Client: This site mixes aromatic and aliphatic side chains with charged groups and exposed backbone. How does a binder cover the oily parts without burying polar atoms unpaired? My target is a nuclear transport factor 2 family protein from a Chloroflexota bacterium.

Target sequence: MPTDEELITSVVRDYYEGWYDADTDRMERALHADLVKRSSARDQGATLSFITKQQMVEYTGKGEGKEDGADRALDIDIQDLSGSIASVTVRTPVYDEYLHLVRTPDGWKIANALFRPLRTG

Starting nanobody: EVQLVESGGGLVQAGGSLRLSCVASGISSFEILMAWYRQPPGNERDWVATISNSGTDYADSVKGRFTVSRDNAKNTLYLQMNSLEPEDTATYYCWDEFLNIWGQGTLVTVSS

The two are predicted to dock like this:
Amino acid sequence: MPTDEELITSVVRDYYEGWYDADTDRMERALHADLVKRSSARDQGATLSFITKQQMVEYTGKGEGKEDGADRALDIDIQDLSGSIASVTVRTPVYDEYLHLVRTPDGWKIANALFRPLRTG
Amino acid sequence: EVQLVESGGGLVQAGGSLRLSCVASGISSFEILMAWYRQPPGNERDWVATISNSGTDYADSVKGRFTVSRDNAKNTLYLQMNSLEPEDTATYYCWDEFLNIWGQGTLVTVSS
């Protein structure tokens, strides 16, 4: 039987690899229906964006995240696991992202995401 | 495929106005958050203005003089620059935050 850590890592990979591969099925199963995804547009944090599960699935299907090179690199670090919730840090060459996952009857799902683009251009 | 193209830069006298445009091709995330940055000669890239689905925000140095706007039907971001000063001289870039992509820039030169 897979551990919760293995299941959480698999969900995070569905999210990122789904994005990179334009795979809407992987994106759909990774995200909680009530996803809140936000970003800080600048280091000073004045204005946040927000993105829903529906938008993430739509943008994935349009291939907006397609990536086949070195920028696919993922460093997934589970920061804490507390019963039915988890905190995960993901680092890529182009983003840092903090995730909160929740255990549901259908498995672990990403419920919150907060990311910042790295200005590597 | 996916790209951002700025235009509207040029030479202008202090006190003048310019309007910059950024056309986004193949980007649905355009509606989420777009920003203008500028890079003065010999300096680092500085934030100018942001427009998102939550509102707009401006650097203190441009408040009251610059206005960011967008036309989602045309996938075009605008920067209206009024009361230009020589310190506004820079290459101006648009940025799509979600995809983390930049345009190639448009040069604005403000002469005294």

Consultant: That depends on the size and chemistry of each side chain. The structures and binding effects here are computed, so however plausible, none is a measurement. Numbering runs sequentially along each chain, without an antibody scheme. Each step mutates the working design, meaning the best nanobody so far.

Client: Take asparagine 53 to methionine in CDR2. Asn53 rests against target Phe50 and hydrogen-bonds to its backbone. Does binding increase, decrease or stay unchanged?

Consultant: It is predicted to decrease. Methionine only grazes Phe50, and binder Glu31 and Ser54 also lose hydrogen bonds, though Ser29 gains one. The exposed strand probably needs a polar partner, so we keep asparagine.

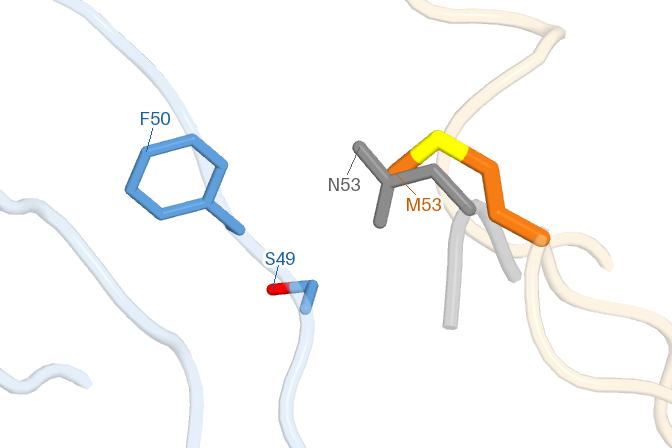
Asparagine 53 to methionine beside target Ser49 and Phe50, with the old side chain gray, the new one orange and target residues blue. These views use one predicted model apiece and draw its polar contacts as dashes; the text follows the consensus of the predictions, so the two can differ.

Client: In CDR3, Glu97 hydrogen-bonds to target Ser39 and leans on Pro117. Does glutamate 97 to lysine undermine the working design?

Consultant: Yes, in the prediction it does. The nanobody takes a different pose, with lysine merely brushing target Ser49, Phe50, Gln55 and Tyr59. A long, positive side chain seems poorly suited to the spot beside Ser39.

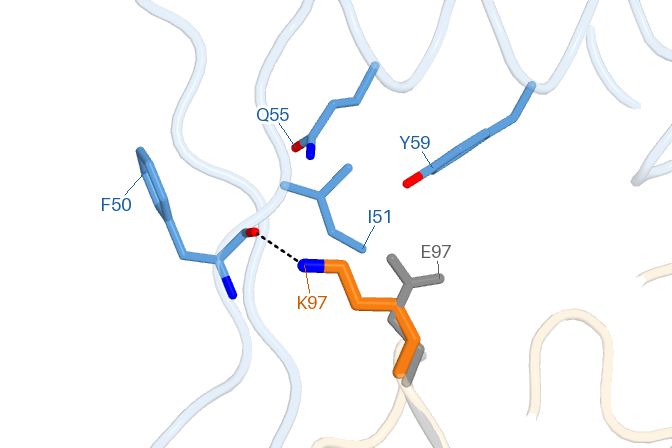
Glutamate 97 to lysine, with the old binder overlaid on the new pose, near target Phe50, Ile51, Gln55 and Tyr59.

Client: Ser29 in CDR1 bonds through its backbone to target Glu64. With serine 29 to asparagine, is the complex more or less stable?

Consultant: About equally stable, as modelled. Asparagine contacts target Tyr59 and bonds to Glu64, but binder Leu99 loses its backbone bond to target Tyr95. The changes may cancel, and serine stays.

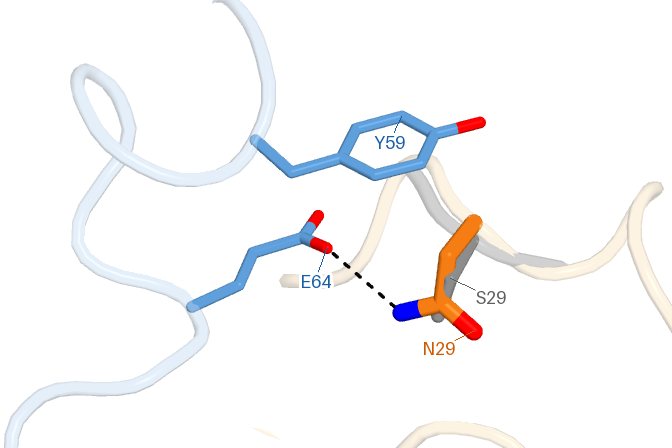
Serine 29 to asparagine beside target Tyr59 and Glu64.

Client: Would you expect glutamate 97 to asparagine to destabilise the complex? Again it replaces the partner of target Ser39 and Pro117.

Consultant: No, I expect it to stabilise the complex. Asparagine keeps those contacts and adds a hydrogen bond to the target's Ser40 backbone, while binder Asp57 gains one to the Ala46 backbone. A short, neutral amide can both donate and accept, which probably suits this spot. Asn97 enters the working design.

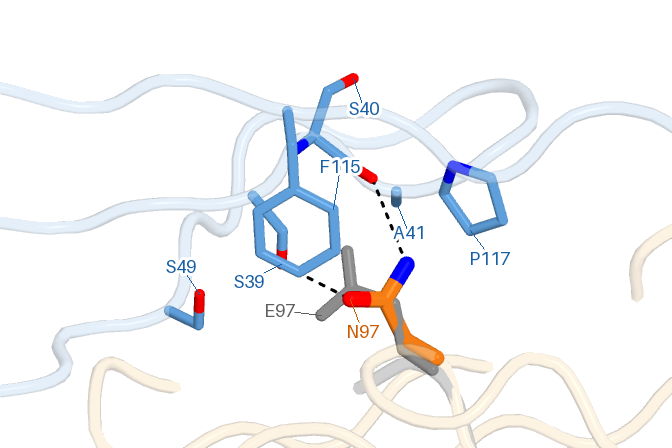
Glutamate 97 to asparagine among target Ser39, Ser40, Phe115 and Pro117.

Client: Phe98 in CDR3 nestles among target Trp19, Lys37, Ile51, Met56, Tyr59 and Phe115, its backbone bonded to Tyr95. What follows from phenylalanine 98 to tyrosine?

Consultant: Decline, by prediction. Tyrosine has the same neighbours, so the contacts alone don't explain it. Its hydroxyl may be crowded or unpaired in this mostly nonpolar pocket.

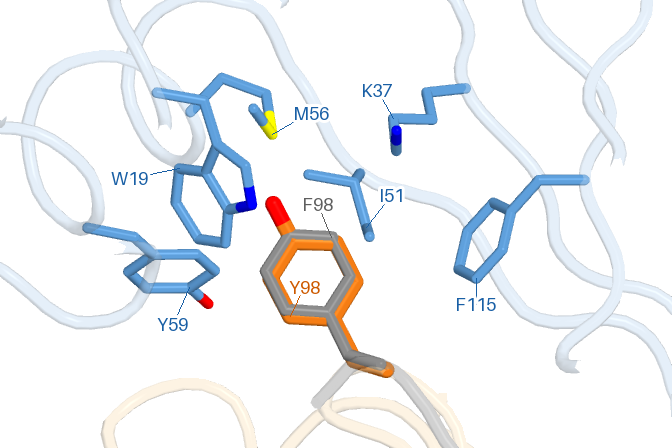
Phenylalanine 98 to tyrosine among target Trp19, Lys37, Ile51, Met56, Tyr59 and Phe115.

Client: How would you classify phenylalanine 98 to glutamine, replacing the same ring in that pocket?

Consultant: As a large decrease in predicted binding. No reliable bound arrangement emerges, so there are no contacts to describe. Burying an amide among oily side chains probably costs too much lost hydration.

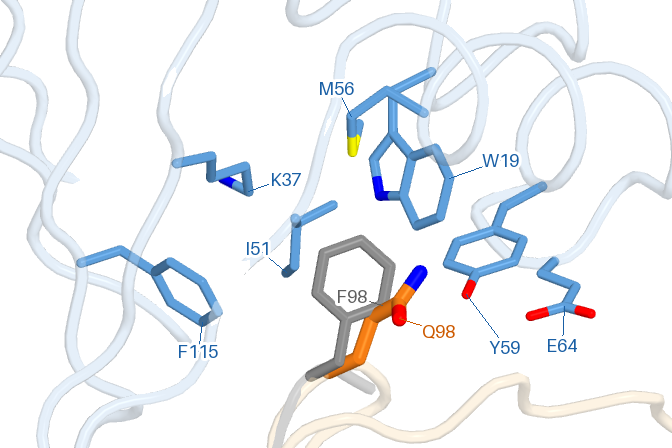
Phenylalanine 98 to glutamine, overlaid on the earlier design's pose, near target Trp19, Ile51, Tyr59 and Phe115.

Client: Ser54 in CDR2 hydrogen-bonds to the backbone of target Leu48. Does serine 54 to tryptophan undercut what already works?

Consultant: Yes, the computed result is worse. Tryptophan lies against target Phe50, but the Leu48 backbone loses its bonds from binder positions 52 and 54, and binder Asn53 no longer packs against Phe50. The bulky ring apparently displaces more useful contacts than it supplies.

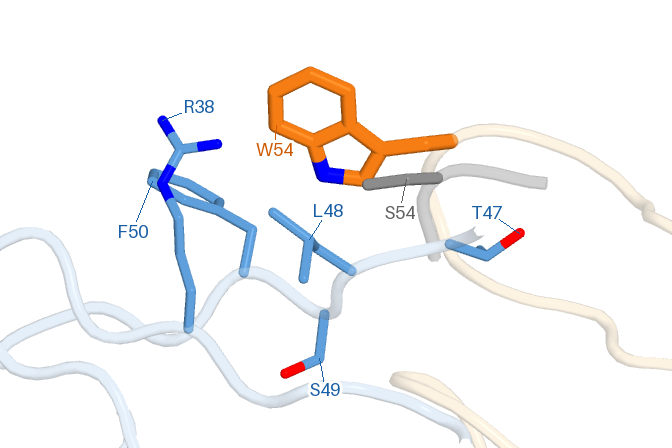
Serine 54 to tryptophan beside target Thr47, Leu48, Ser49 and Phe50.

Client: Ile32 in CDR1 sits against target Ile51 and Tyr59. Would isoleucine 32 to serine leave the complex more or less stable?

Consultant: Less stable, in the model. Serine scarcely reaches target Ser49 and Ile51, and contacts shift elsewhere, with binder Asp57 losing its bond to target Ala46. A small hydroxyl probably leaves this hydrophobic patch poorly covered.

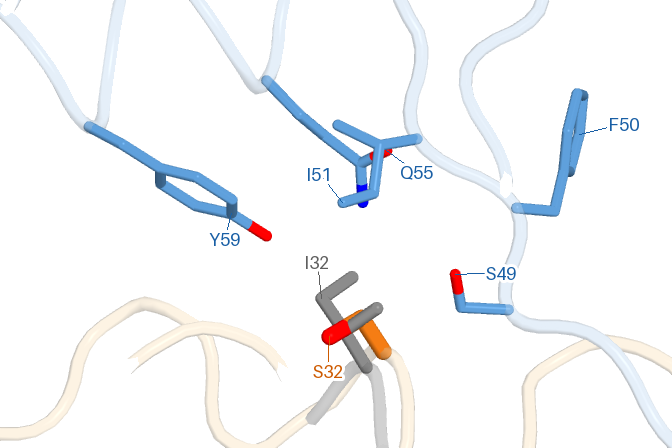
Isoleucine 32 to serine near target Ser49, Ile51 and Tyr59.

Client: Asn97 now bonds to target Ser39 and the Ser40 backbone, and touches Pro117. Should asparagine 97 to arginine destabilise the complex?

Consultant: Yes, it is expected to do so severely, and no dependable pose is found. As with lysine, length and positive charge may both be obstacles; these mutations don't separate the two.

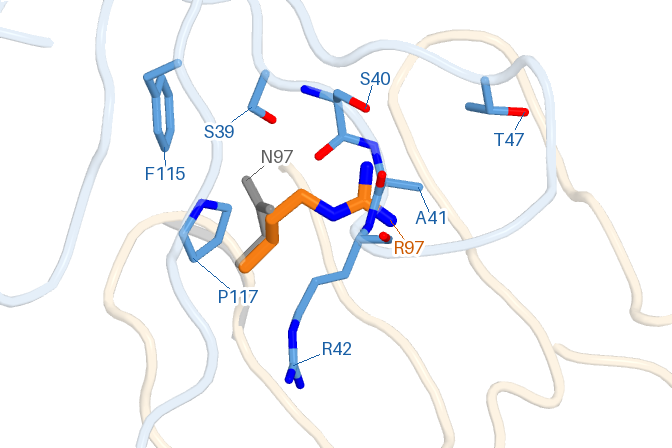
Asparagine 97 to arginine, overlaid on the earlier design's pose, near target Ser39, Ser40, Arg42 and Phe115.

Client: Give me a verdict on phenylalanine 98 to leucine, in the pocket where the ring meets target Trp19, Lys37, Ile51, Met56, Tyr59 and Phe115.

Consultant: Improvement, as predicted. Leucine lets go of Lys37 and Met56 but retains the rest, including the backbone bond to target Tyr95. Binder Trp95 gains contact with target Ala41, and binder Asn97 trades Pro117 for Phe115. Alongside tyrosine and glutamine, this suggests the pocket prefers a compact, wholly nonpolar occupant. We carry Leu98 forward.

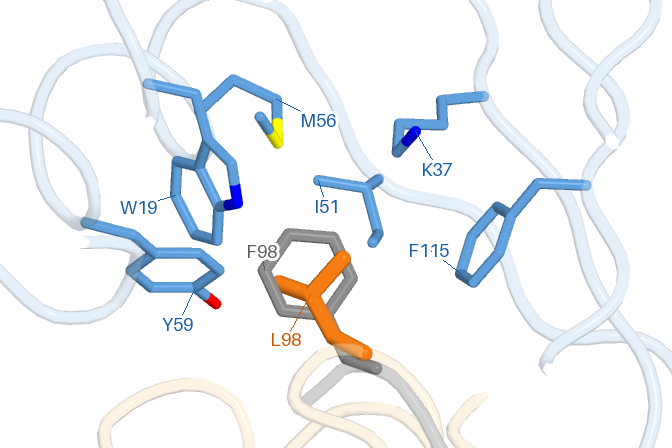
Phenylalanine 98 to leucine among target Trp19, Lys37, Ile51, Met56, Tyr59 and Phe115.

Client: Leu33 in CDR1 touches target Ser40, Ala41 and Ser49. Does leucine 33 to phenylalanine raise binding, lower it or leave it alone?

Consultant: It lowers predicted binding. The ring keeps those neighbours and adds target Leu48, while binder Thr50 reaches target Thr47. Extra contacts don't account for a decline; perhaps the rigid ring fits less comfortably. Leucine stays.

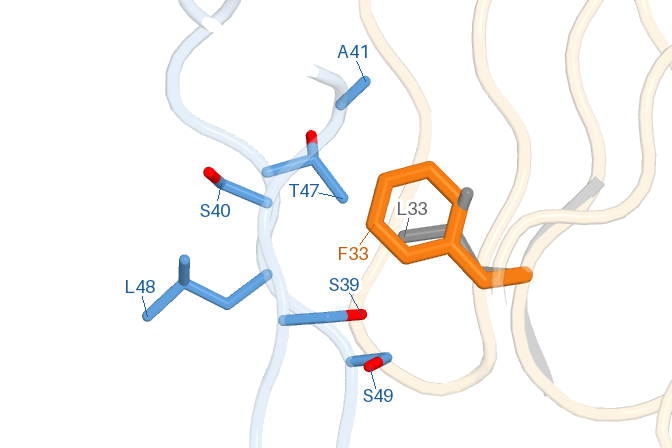
Leucine 33 to phenylalanine near target Ser40, Ala41, Leu48 and Ser49.

Client: Gly26 in CDR1 only skims target Glu64. Does glycine 26 to lysine undermine the working design?

Consultant: No, it is predicted to keep pace. Binder Ser29 gains a backbone bond to Glu64, but the lysine itself hardly touches that residue. It is probably too peripheral for the opposite charges to help, so glycine remains.

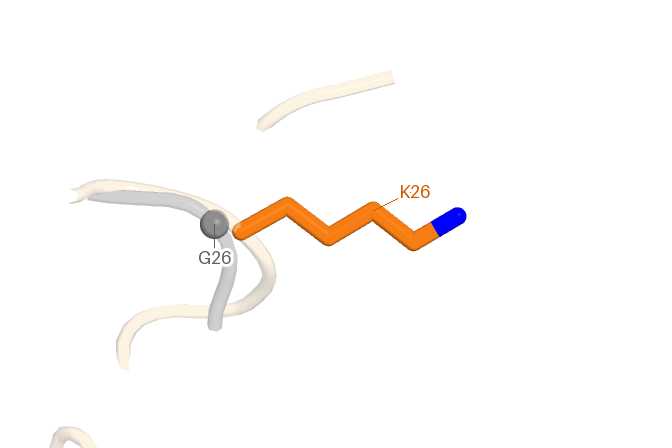
Glycine 26 to lysine, with no target residue close enough to be drawn.

Client: Asn97 holds target Ser39 and the Ser40 backbone, and now rests on Phe115. What does asparagine 97 to glutamine do to stability?

Consultant: The modelled complex is less stable. Glutamine bonds to target Ser39 and Ser49 and packs against Phe115 and Pro117, but misses the Ser40 backbone. Since the amide is the same, reach seems to matter: the extra methylene probably places it less well.

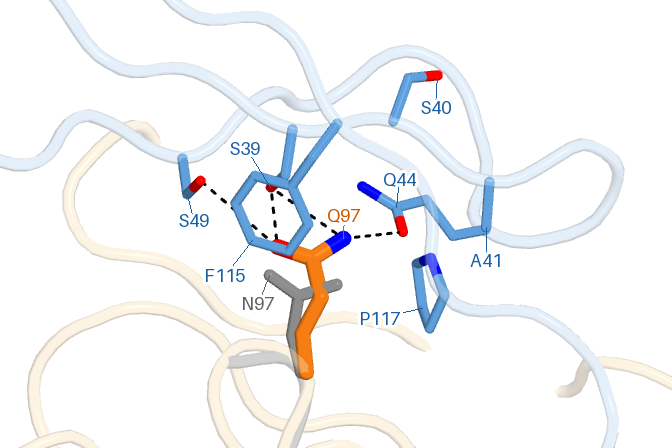
Asparagine 97 to glutamine among target Ser39, Ser40, Ser49, Phe115 and Pro117.

Client: Leu99 in CDR3 lies against target Trp19 and Glu64. Do you expect leucine 99 to tyrosine to destabilise the complex?

Consultant: Yes, the predicted destabilisation is large. Tyrosine keeps both neighbours and even hydrogen-bonds to Glu64. However, binder Leu98 loses target Ile51, Asn100 loses its packing on target Tyr95, and Ser28 loses its bond to target Lys62. The larger ring may unseat the surrounding loops.

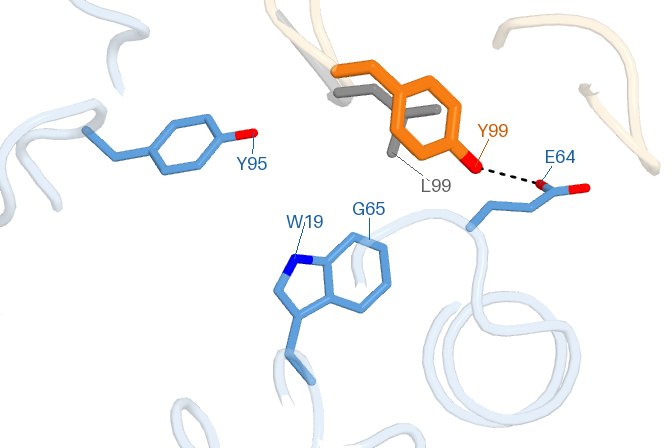
Leucine 99 to tyrosine near target Trp19, Glu64, Gly65 and Tyr95.

Client: Ile27 in CDR1 makes only glancing contact with target Glu64. What is the consequence of isoleucine 27 to valine?

Consultant: None, computationally. Valine is just as marginal a neighbour of Glu64, so the missing carbon probably contributes little to the interface. We retain isoleucine.

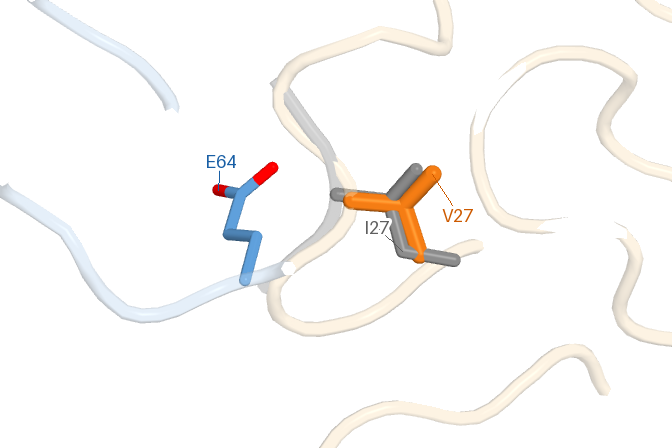
Isoleucine 27 to valine near target Glu64.

Client: Glu31 in CDR1 hydrogen-bonds to target Tyr59. Is binding increased, decreased or unchanged by glutamate 31 to threonine?

Consultant: Decreased, according to the prediction. Threonine touches Tyr59 without bonding to it. Binder Ile32 gains target Gln55, but binder Ser28 loses its Tyr59 contact and its backbone bond to Glu64. Threonine may be too short to replace the carboxylate.

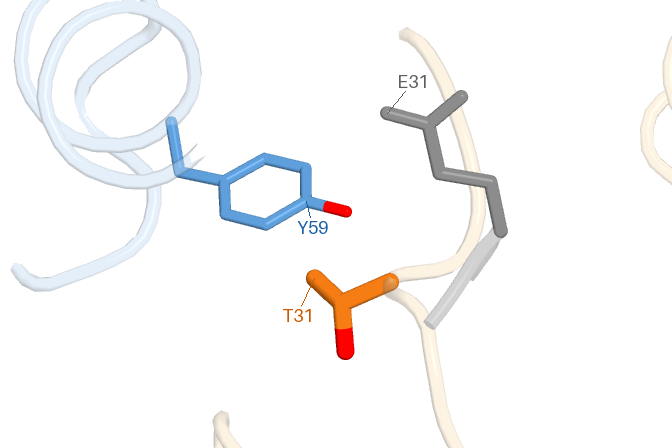
Glutamate 31 to threonine, with the old binder overlaid on the new pose, beside target Tyr59.

Client: Thr50 in CDR2 rests on target Ala41. Does threonine 50 to asparagine work against the design's existing strengths?

Consultant: No, it is predicted to build on them. Asparagine still rests on Ala41, and the gains lie elsewhere: binder Tyr37 bonds to target Arg119, and binder Asp57 to the side chain and backbone of target Thr47. Binder Ser52 gives up its bond to target Leu48. The benefit seems indirect, perhaps a reseating of this face. Asn50 joins the working design.

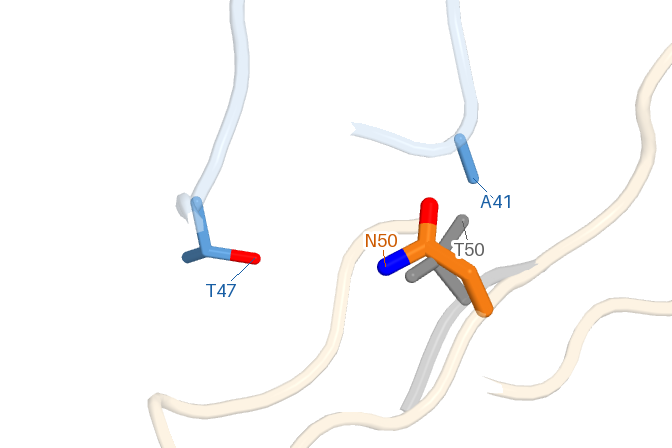
Threonine 50 to asparagine near target Ala41 and Thr47.

Client: Gly55 in CDR2 just brushes target Thr47. With glycine 55 to alanine, is the complex more or less stable?

Consultant: Much less stable, as computed. Alanine makes no consistent target contact. Binder Ser52 and Asn53 lose their packing on target Ser49 and Phe50, and binder Tyr37 loses its bond to Arg119. Glycine allows backbone angles that other residues resist, so the methyl may distort the CDR2 turn.

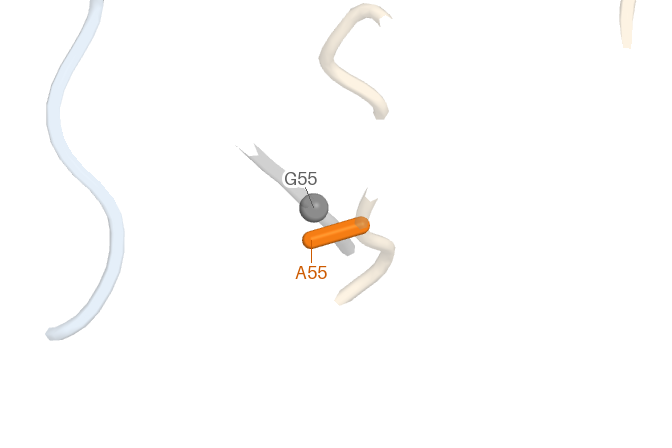
Glycine 55 to alanine, with no target residue close enough to be drawn.

Client: Which design is best overall?

Consultant: The one combining glutamate 97 to asparagine, phenylalanine 98 to leucine and threonine 50 to asparagine. It is predicted to bind far better than the start, with a confidently modelled interface.

Final nanobody: EVQLVESGGGLVQAGGSLRLSCVASGISSFEILMAWYRQPPGNERDWVANISNSGTDYADSVKGRFTVSRDNAKNTLYLQMNSLEPEDTATYYCWDNLLNIWGQGTLVTVSS

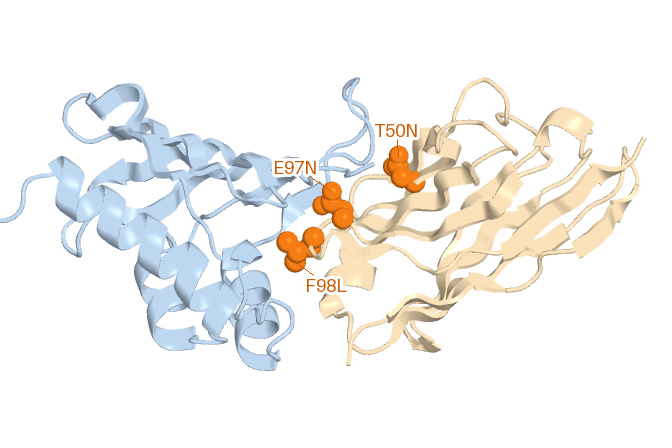
The final complex, with the target pale blue, the binder pale orange and side chains that differ from the start as orange spheres.

Client: So what does this target want from a binder?

Consultant: The predictions favor moderately sized aliphatic side chains on its hydrophobic surface: binder Leu98 among target Trp19, Ile51, Tyr59 and Phe115, with Leu99 and Ile32 alongside, and Leu33 over target Ala41. Around these, they favor polar groups of the right reach: binder Asn97 at target Ser39, Asn53 and Ser54 along the target backbone at Phe50 and Leu48, and Glu31 at target Tyr59. They also prefer asparagine at binder position 50 and glycine at 55. Binder Trp95, Asn100 and Trp102 cover the target's Pro117 to Arg119 stretch, though their importance is untested, and the substitutions at binder positions 26, 27 and 29 matter little.

They disfavor polar replacements at binder positions 32 and 98, long or positive side chains at 97, and aromatic rings at 33, 54, 98 and 99. Above all, they favor side chains that fit without disturbing their neighbours, even when a larger one would touch more of the target.